Our target is precorrin-2 dehydrogenase from Priestia megaterium: MYTVMLDLKGRSVLVVGGGTIATRRIKGFLQEGAAITVVAPTVSAEINEWEAKGQLRVKRKKVGEEDLLNVFFIVVATNDQAVNKFVKQHIKNDQLVNMASSFSDGNIQIPAQFSRGRLSLAISTDGASPLLTKRIKEDLSSNYDESYTQYTQFLYECRVLIHRLNVSKSRKHELLTEIIDDQYRLSLVKQREFLQQIEKYK

And here is our starting design, a minibinder of 66 residues: SALEYALKYFQEQLVQRIKRLILVATGEHDPDGDISEKTRQKSIRILTEQIIEAIEVIIQLKKELQ

Folding the sequences together gives this model.
């Protein structure tokens, strides 16, 4: 399994199914700015609510071949074996497909994951233990806490600014290394002081 | 100016931290429901502390620009 990050912003995502599995997947996709369409005869109350708010589109029918066309990412979020078989028979080899009930029938796995601003972490045991995956996610979430959310934006901003300085590569490396330190992660005042410091090199 | 740049930066960070706090408070930060309530409460505290510090930094930067 090769690990990649998919940019779903503005991308078409088809969710086949309207139950608990589908609802959980949609929660994640909504935060990523995906253009979500749900195809199912019936959908959960949460999916109805999201549709009512204009956050996604619902087609209240069984999935058809026409629904699979021109979709960037297809997520089959149901245990219905007839639906899974139908989608498998009509997807093309070059489509991105996650099959929630069958790891071998799709080509994309959705790992346990969370983010802290620009820091993204994904955890998979490739089906060996969902319980271990959940434990590791909790441990990482506690250790890489919300202080990393602002801190990773600070690091990004500094990288942009430092790249523009008229100083040696060695000096740029020193500055980038200096800010990899808990004093900057834990103090916005220290971040401010550093931003003012590098302005003097302009 | 360096002060004007820093002020704009921290004002933007303040807005983003408030938006993040709302997501954590509503549980929307964890769509799979894997994160413990203890860790969620810790996140709320950290975000709140960062929002307060950002406001203090912004106030000081505005005084220096006068």
């Amino acid at each position: 399994m090769y690990t990649v990050m998919l940019d779903l912003k503005g991308r078409s995502v088809l969710v086949v199914g309207g139950g608990t599995i589908a609802t959980r997947r949609i929660k994640g996709f909504l935060q990523e700015g995906a253009a979500i369409t749900v195809v199912a005869p019936t959908v959960s109350a949460e999916i109805n609510e999201w549709e009512a708010k204009g956050q996604l589109r619902v087609k209240r029918k069984k999935v058809g071949e026409e629904d699979l066309l021109n979709v960037f990412f297809i997520v089959v979020a149901t245990n219905d074996q007839a639906v899974n078989k139908f989608v498998k028979q009509h997807i093309k080899n070059d489509q991105l497909v996650n099959m929630a009930s069958s790891f071998s029938d799709g080509n994309i796995q959705i790992p346990a994951q969370f983010s802290r601003g620009r820091l993204s972490l994904a955890i998979s045991t490739d089906g060996a233990s969902p319980l271990l995956t959940k434990r590791i996610k909790e441990d990482l979430s506690s250790n890489y806490d919300e202080s990393y959310t602002q801190y990773t934006q600070f690091l990004y901003e500094c990288r942009v600014l430092i790249h523009r300085l008229n100083v040696s590569k060695s000096r740029k490396h020193e500055l980038l290394t200096e800010i990899i330190d808990d004093q900057y992660r834990l103090s916005l005042v220290k971040q401010r002081e550093f931003l003012q410091q590098i302005e003097k090199y302009k | 100016s360096a002060l004007e740049y820093a002020l704009k930066y921290f004002q933007e960070q303040l807005v983003q931290r408030i938006k993040r706090l709302i997501l954590v408070a509503t549980g929307e930060h964890d769509p799979d429901g894997d994160i413990s309530e203890k860790t969620r409460q810790k996140s709320i505290r950290i975000l709140t502390e960062q929002i307060i510090e950002a406001i203090e930094v912004i106030i000081q930067l505005k005084k220096e620009l006068q």

Let's walk across the site. The binder has two helices joined by a loop. Its first helix lies against the target's Gln150, Glu157 and Leu195, and its loop meets a charged patch around target Lys137 and Glu138. Its second helix runs past target Glu146 toward Leu188 and Arg192.

All the structures here, and every verdict on binding, come from computation rather than measurement. Each mutant is built on the best design so far and compared with it.

## Mutant 1: P31D/A54M

We begin with P31D/A54M, which is predicted to be damaging. In the binder's loop, Pro31 rests against target Lys27 and Gly28, whereas aspartate only grazes them. On the second helix, Met54 gains packing against target Leu188. Losing proline's rigidity may outweigh that gain, but we cannot separate the two substitutions.

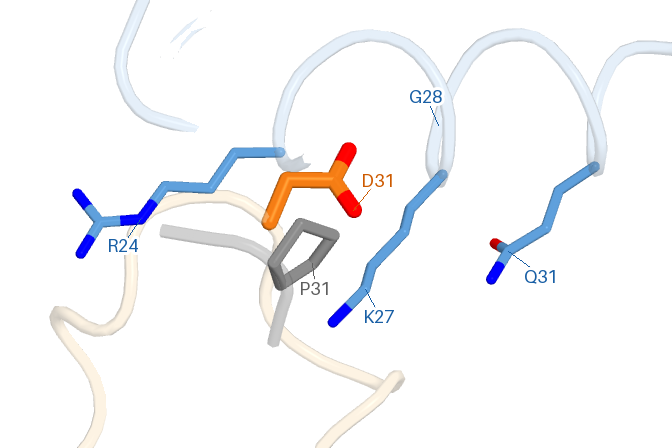
P31D beside target Arg24, Lys27, Gly28 and Gln31, with the old side chain gray, the new one orange and target residues blue. Throughout, dashed lines are the polar contacts of just the one model drawn; the text goes by what most predictions agree on, which may be fewer bonds.

## Mutant 2: D32Q/I35N

Two loop substitutions, D32Q/I35N, are predicted to be tolerated. Binder residue 32 leaves target Arg24 and hydrogen bonds to Lys137 and the backbone of Pro111 and Gln113. Residue 35 trades packing on target Lys137 for a hydrogen bond to Ser141. Meanwhile, binder Tyr5 and Tyr9 lose their hydrogen bonds, so gains and losses may cancel. We keep the starting design.

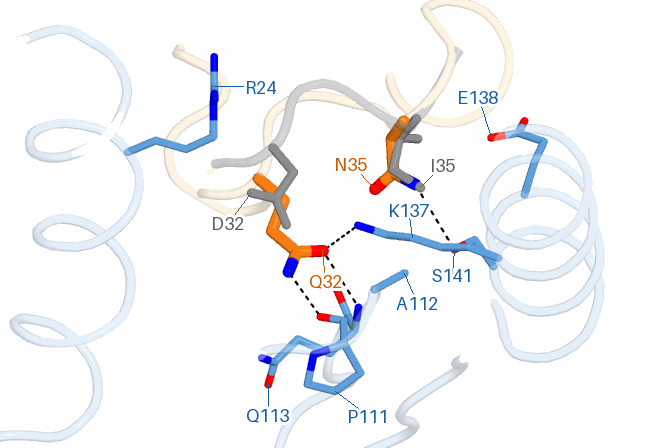
D32Q/I35N with target residues including Arg24, Pro111, Gln113, Lys137 and Ser141.

## Mutant 3: Y5V/S36Y

The prediction for Y5V/S36Y is that it is damaging. On the first helix, Tyr5 hydrogen bonds to target Glu157 and lies against Leu161, while the much shorter valine makes no lasting contact. In the loop, Tyr36 keeps the backbone hydrogen bond to target Glu138 but loses the one made by serine's hydroxyl. Either loss could be responsible.

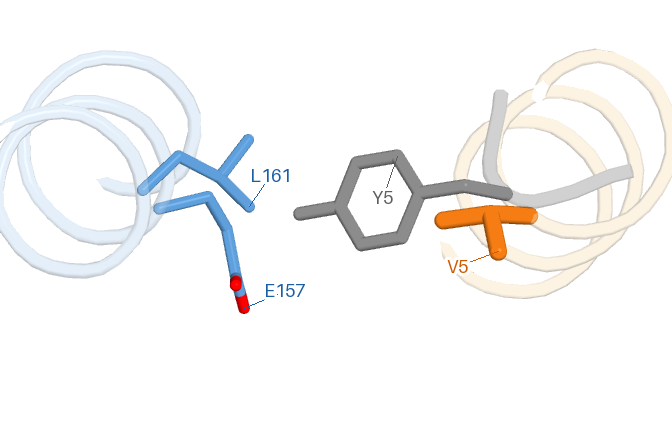
Y5V with target Glu157 and Leu161.

## Mutant 4: S43G

Now a single substitution, S43G, which is predicted to be advantageous. Serine or glycine, this second-helix position only brushes target Glu146, so its own contacts don't explain the result. Elsewhere, binder Arg20 gains a hydrogen bond to the backbone of target Ser115, and binder Ile35 settles against target Ser141. Perhaps the binder sits a little differently. We carry Gly43 forward.

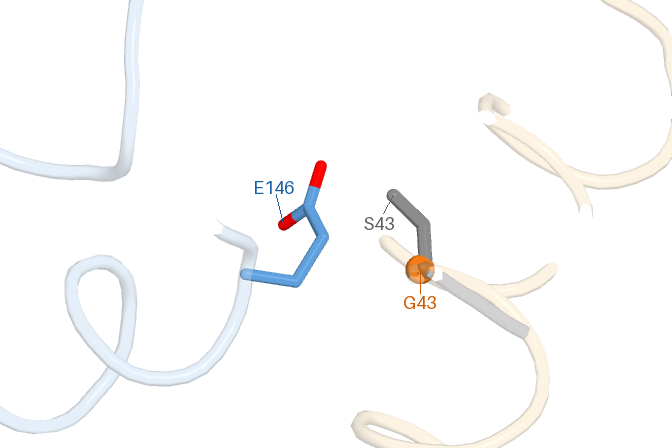
S43G next to target Glu146.

## Mutant 5: I18K/Q60E

I18K/Q60E is predicted to be tolerated, with no gain worth keeping. Position 18, on the first helix, has no persistent contact with the target before or after. On the second helix, Glu60 comes just within reach of target Arg192. You might expect those opposite charges to pair up, but no salt bridge appears.

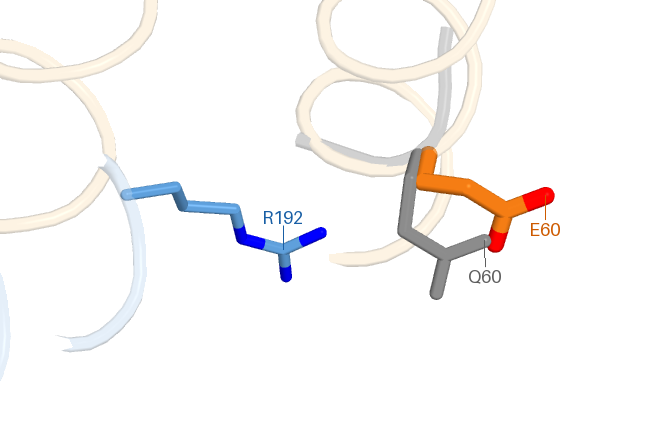
Q60E and target Arg192.

## Mutant 6: Y9W/T48K

With Y9W/T48K, we have a pair predicted to be tolerated. Binder Tyr9 hydrogen bonds to the backbone of target Phe154. Tryptophan gives up that bond and the contact with target Leu195, spreading its broader ring over Gln153, Phe154 and Glu157. Its first-helix neighbours lose some packing, which may offset the new contacts. Binder position 48 stays clear of the target, and neither substitution is kept.

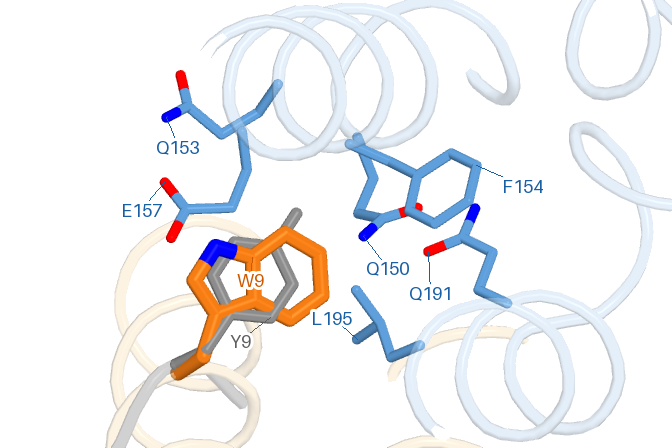
Y9W among target residues including Gln153, Phe154, Glu157 and Leu195.

## Mutant 7: R17I/A54I

Next comes R17I/A54I, predicted to be advantageous. On the first helix, Arg17 lies against target Thr149 and Gln150, and isoleucine retains only Gln150, while binder Arg20 picks up Thr149. On the second helix, Ile54 packs against target Leu188, which alanine hardly reaches. Burying more nonpolar surface could help at either position, and this mutant alone cannot tell us which. Both join the best design so far.

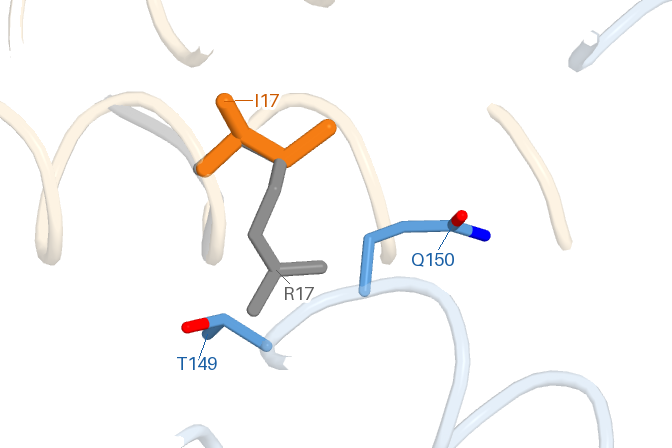
R17I with target Thr149 and Gln150.

## Mutant 8: Q50Y

On its own, Q50Y is predicted to be tolerated. The glutamine on the second helix merely skims the surface, whereas tyrosine presses against target Ser147, Gln150 and Leu188 and hydrogen bonds to the backbone of Arg185. But nearby binder Glu53 loses its hold on target Ser187 and Val189. The ring seems to gain contacts at a neighbour's expense, and we stay with Gln50.

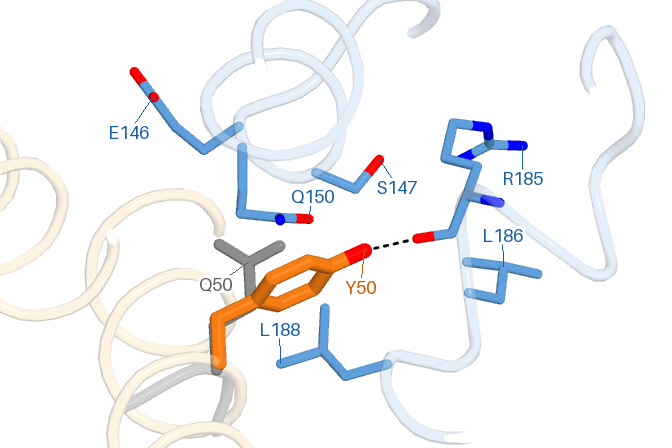
Q50Y with target residues including Ser147, Gln150, Arg185 and Leu188.

## Mutant 9: G43S/I54A

G43S/I54A undoes two earlier substitutions and is predicted to be tolerated. Binder Ala54 largely lets go of target Leu188, while binder Ser43 now packs against target Glu146, and binder Glu53 gains a hydrogen bond to target Ser187.

Notice that this mutant is simply the starting design with R17I. That suggests position 17 matters, and that Gly43 and Ile54, as a pair, add little once Ile17 is present. Without an improvement, though, both stay in place.

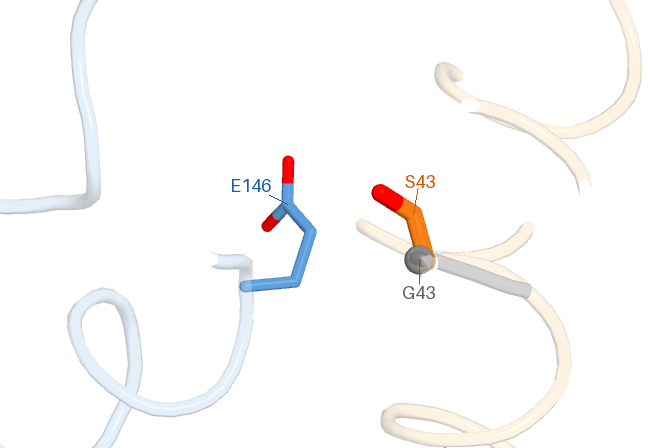
G43S beside target Glu146.

## Mutant 10: T39K/Q60D

On the second helix, T39K/Q60D is predicted to be damaging. Binder Thr39 hydrogen bonds to target Glu138 and touches Ser141; lysine makes a salt bridge with Glu138 and a hydrogen bond to Ser142. However, binder Lys42 loses its own bond to the backbone of target Ser142 and its packing on Asp145. The two lysines may compete. Binder Asp60 remains at the fringe of target Arg192, but aspartate suits helices poorly and could also contribute.

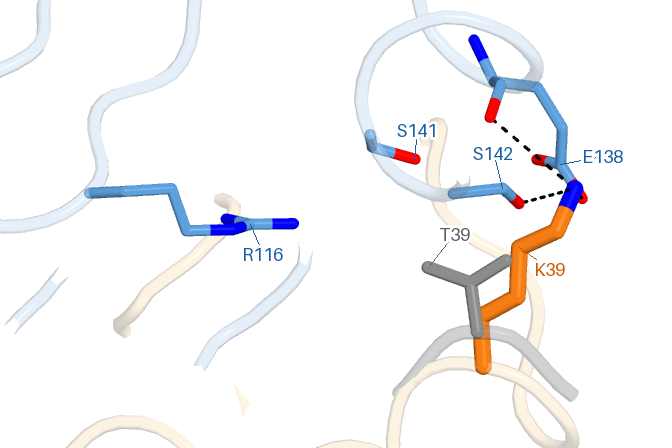
T39K with target Arg116, Glu138, Ser141 and Ser142.

## Mutant 11: V57W

What about V57W? It is predicted to be damaging. Binder Val57 nestles against target Leu188, Val189 and Arg192, and tryptophan loses Leu188. Over on the first helix, Tyr9 gains contacts, but Tyr5 loses its hydrogen bond to target Glu157 and Phe10 comes away from target Gln191 and Leu195. The likely reading is that the large ring fits poorly and shifts the binder.

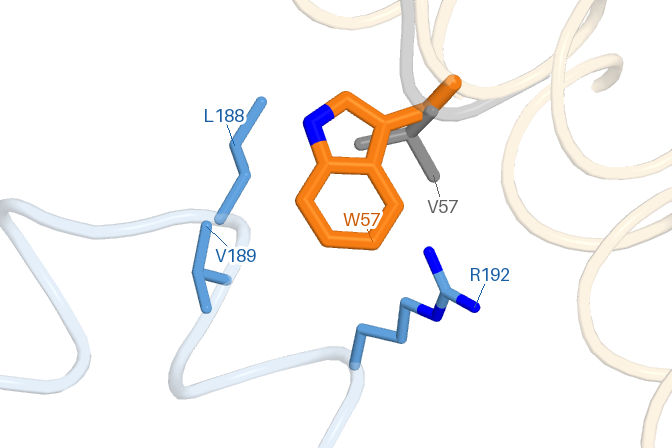
V57W with target Leu188, Val189 and Arg192.

## Mutant 12: I17N/D32Y

Together, the substitutions I17N/D32Y are predicted to be damaging. Binder Asn17 still touches target Gln150, but it is more polar than isoleucine and less at home in a helix. In the loop, Asp32 by now forms a salt bridge with target Arg25; tyrosine replaces that with a hydrogen bond and packing against Arg24 and Arg25. The cost could lie at either position.

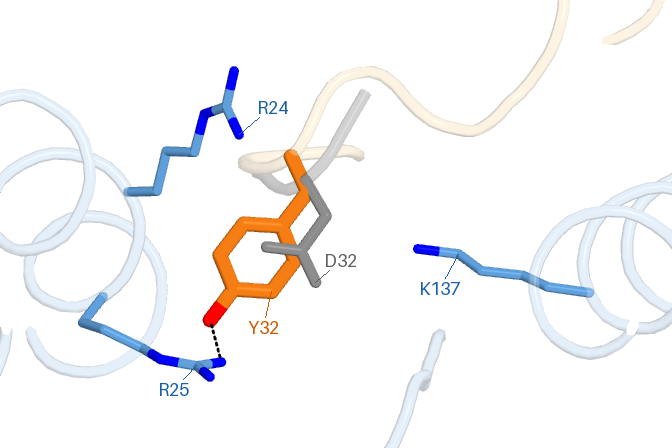
D32Y with target Arg24, Arg25 and Lys137.

## Mutant 13: A2R/E53L

We turn to A2R/E53L, a combination predicted to be damaging. Binder residue 2 rests on target Glu199 either way. The larger change is at binder Glu53, whose carboxylate accepts hydrogen bonds from the backbone of target Leu188 and Val189. Those residues begin a helix, where free amide groups welcome a negative charge. Leucine cannot make these bonds and scarcely reaches the target. That is the likelier cause, although it is not tested alone.

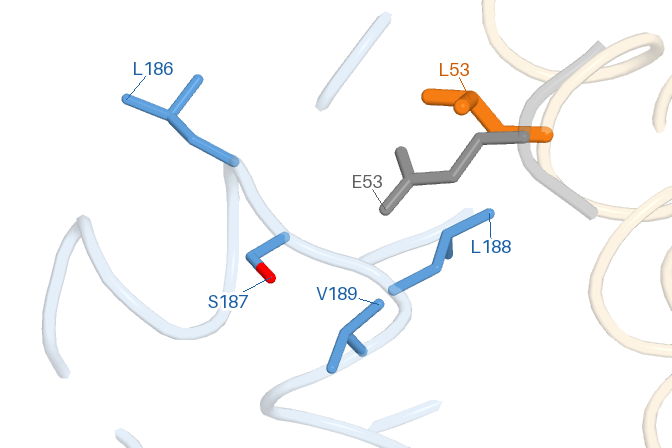
E53L with target Leu186, Ser187, Leu188 and Val189.

## Mutant 14: Y9W/I17L

On the first helix, Y9W/I17L is predicted to be slightly advantageous. Binder Trp9 again gives up tyrosine's hydrogen bond, but this time it keeps target Leu195 while packing against Phe154 and Glu157. Binder Leu17 touches target Gln150, just as isoleucine does. The small gain could reflect the ring's fit, leucine's greater preference for helices, or both. We carry the pair forward.

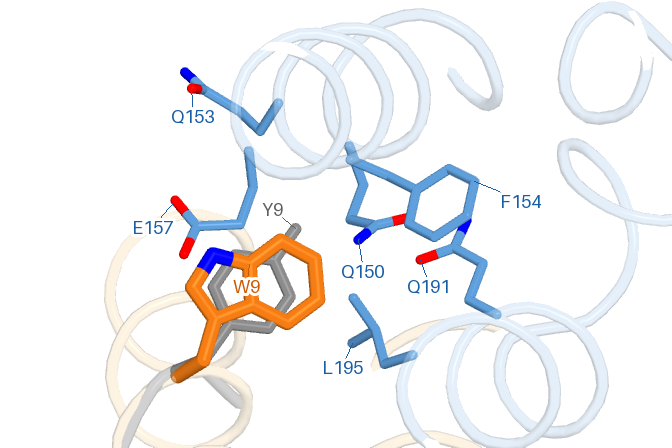
Y9W with target residues including Phe154, Glu157 and Leu195.

## Mutant 15: W9Y/Q60E

W9Y/Q60E is predicted to be tolerated. Binder Tyr9 recovers its hydrogen bond to the backbone of target Phe154 in exchange for packing on that residue, and binder Glu60 only grazes target Arg192. As in mutant 6, the two aromatic side chains look roughly interchangeable. The best design so far stands.

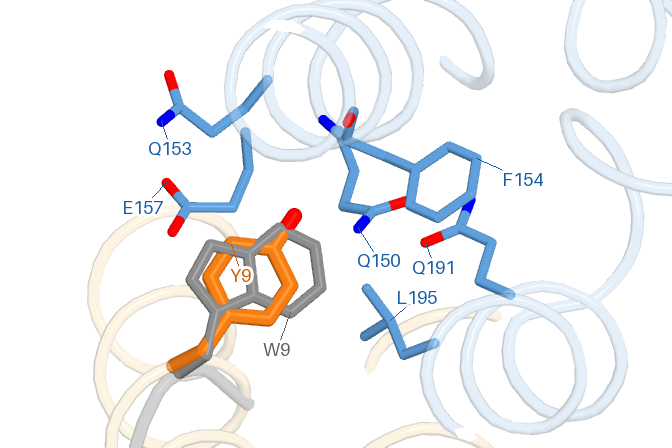
W9Y with target residues including Gln153, Phe154, Glu157 and Leu195.

## What this target wants

Our best design overall is mutant 14: SALEYALKWFQEQLVQLIKRLILVATGEHDPDGDISEKTRQKGIRILTEQIIEIIEVIIQLKKELQ

It carries Y9W/R17L/S43G/A54I relative to the start. Together these substitutions are predicted to be strongly advantageous, and the interface is modelled with confidence.

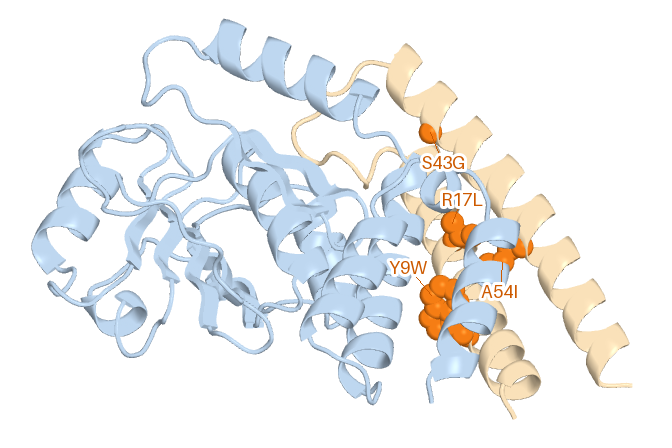
The whole final complex, with the target pale blue, the binder pale orange and side chains that differ from the start as orange spheres.

So what should we take away? On the binder's first helix, the predictions favor aromatic side chains facing target Phe154, Glu157, Leu161 and Leu195: Tyr5, Phe10, and either tryptophan or tyrosine at 9. At position 17, against target Gln150, they favor leucine or isoleucine.

Through the middle of the binder, the favored designs keep Pro31 and a polar network. Binder Asp30 and Asp34 pair with target Lys137, binder Ser36 and Thr39 hydrogen bond to target Glu138, and binder Lys42 and Arg20 pair with target Asp145 and Glu146, respectively.

On the second helix, the predictions favor Glu53 capping the target helix at Leu188 and Val189, with compact, nonpolar Val57 alongside. Gly43 and Ile54 fit, but appear dispensable as a pair once position 17 is isoleucine.

The clearest thing to avoid is tryptophan's bulk at 57. Less certainly, since the evidence comes from paired substitutions, the predictions disfavor shortening Tyr5, swapping Pro31 for aspartate, placing lysine at 39 or removing the carboxylate at 53. Across this site, they favor side chains that fit while leaving the binder's other contacts intact.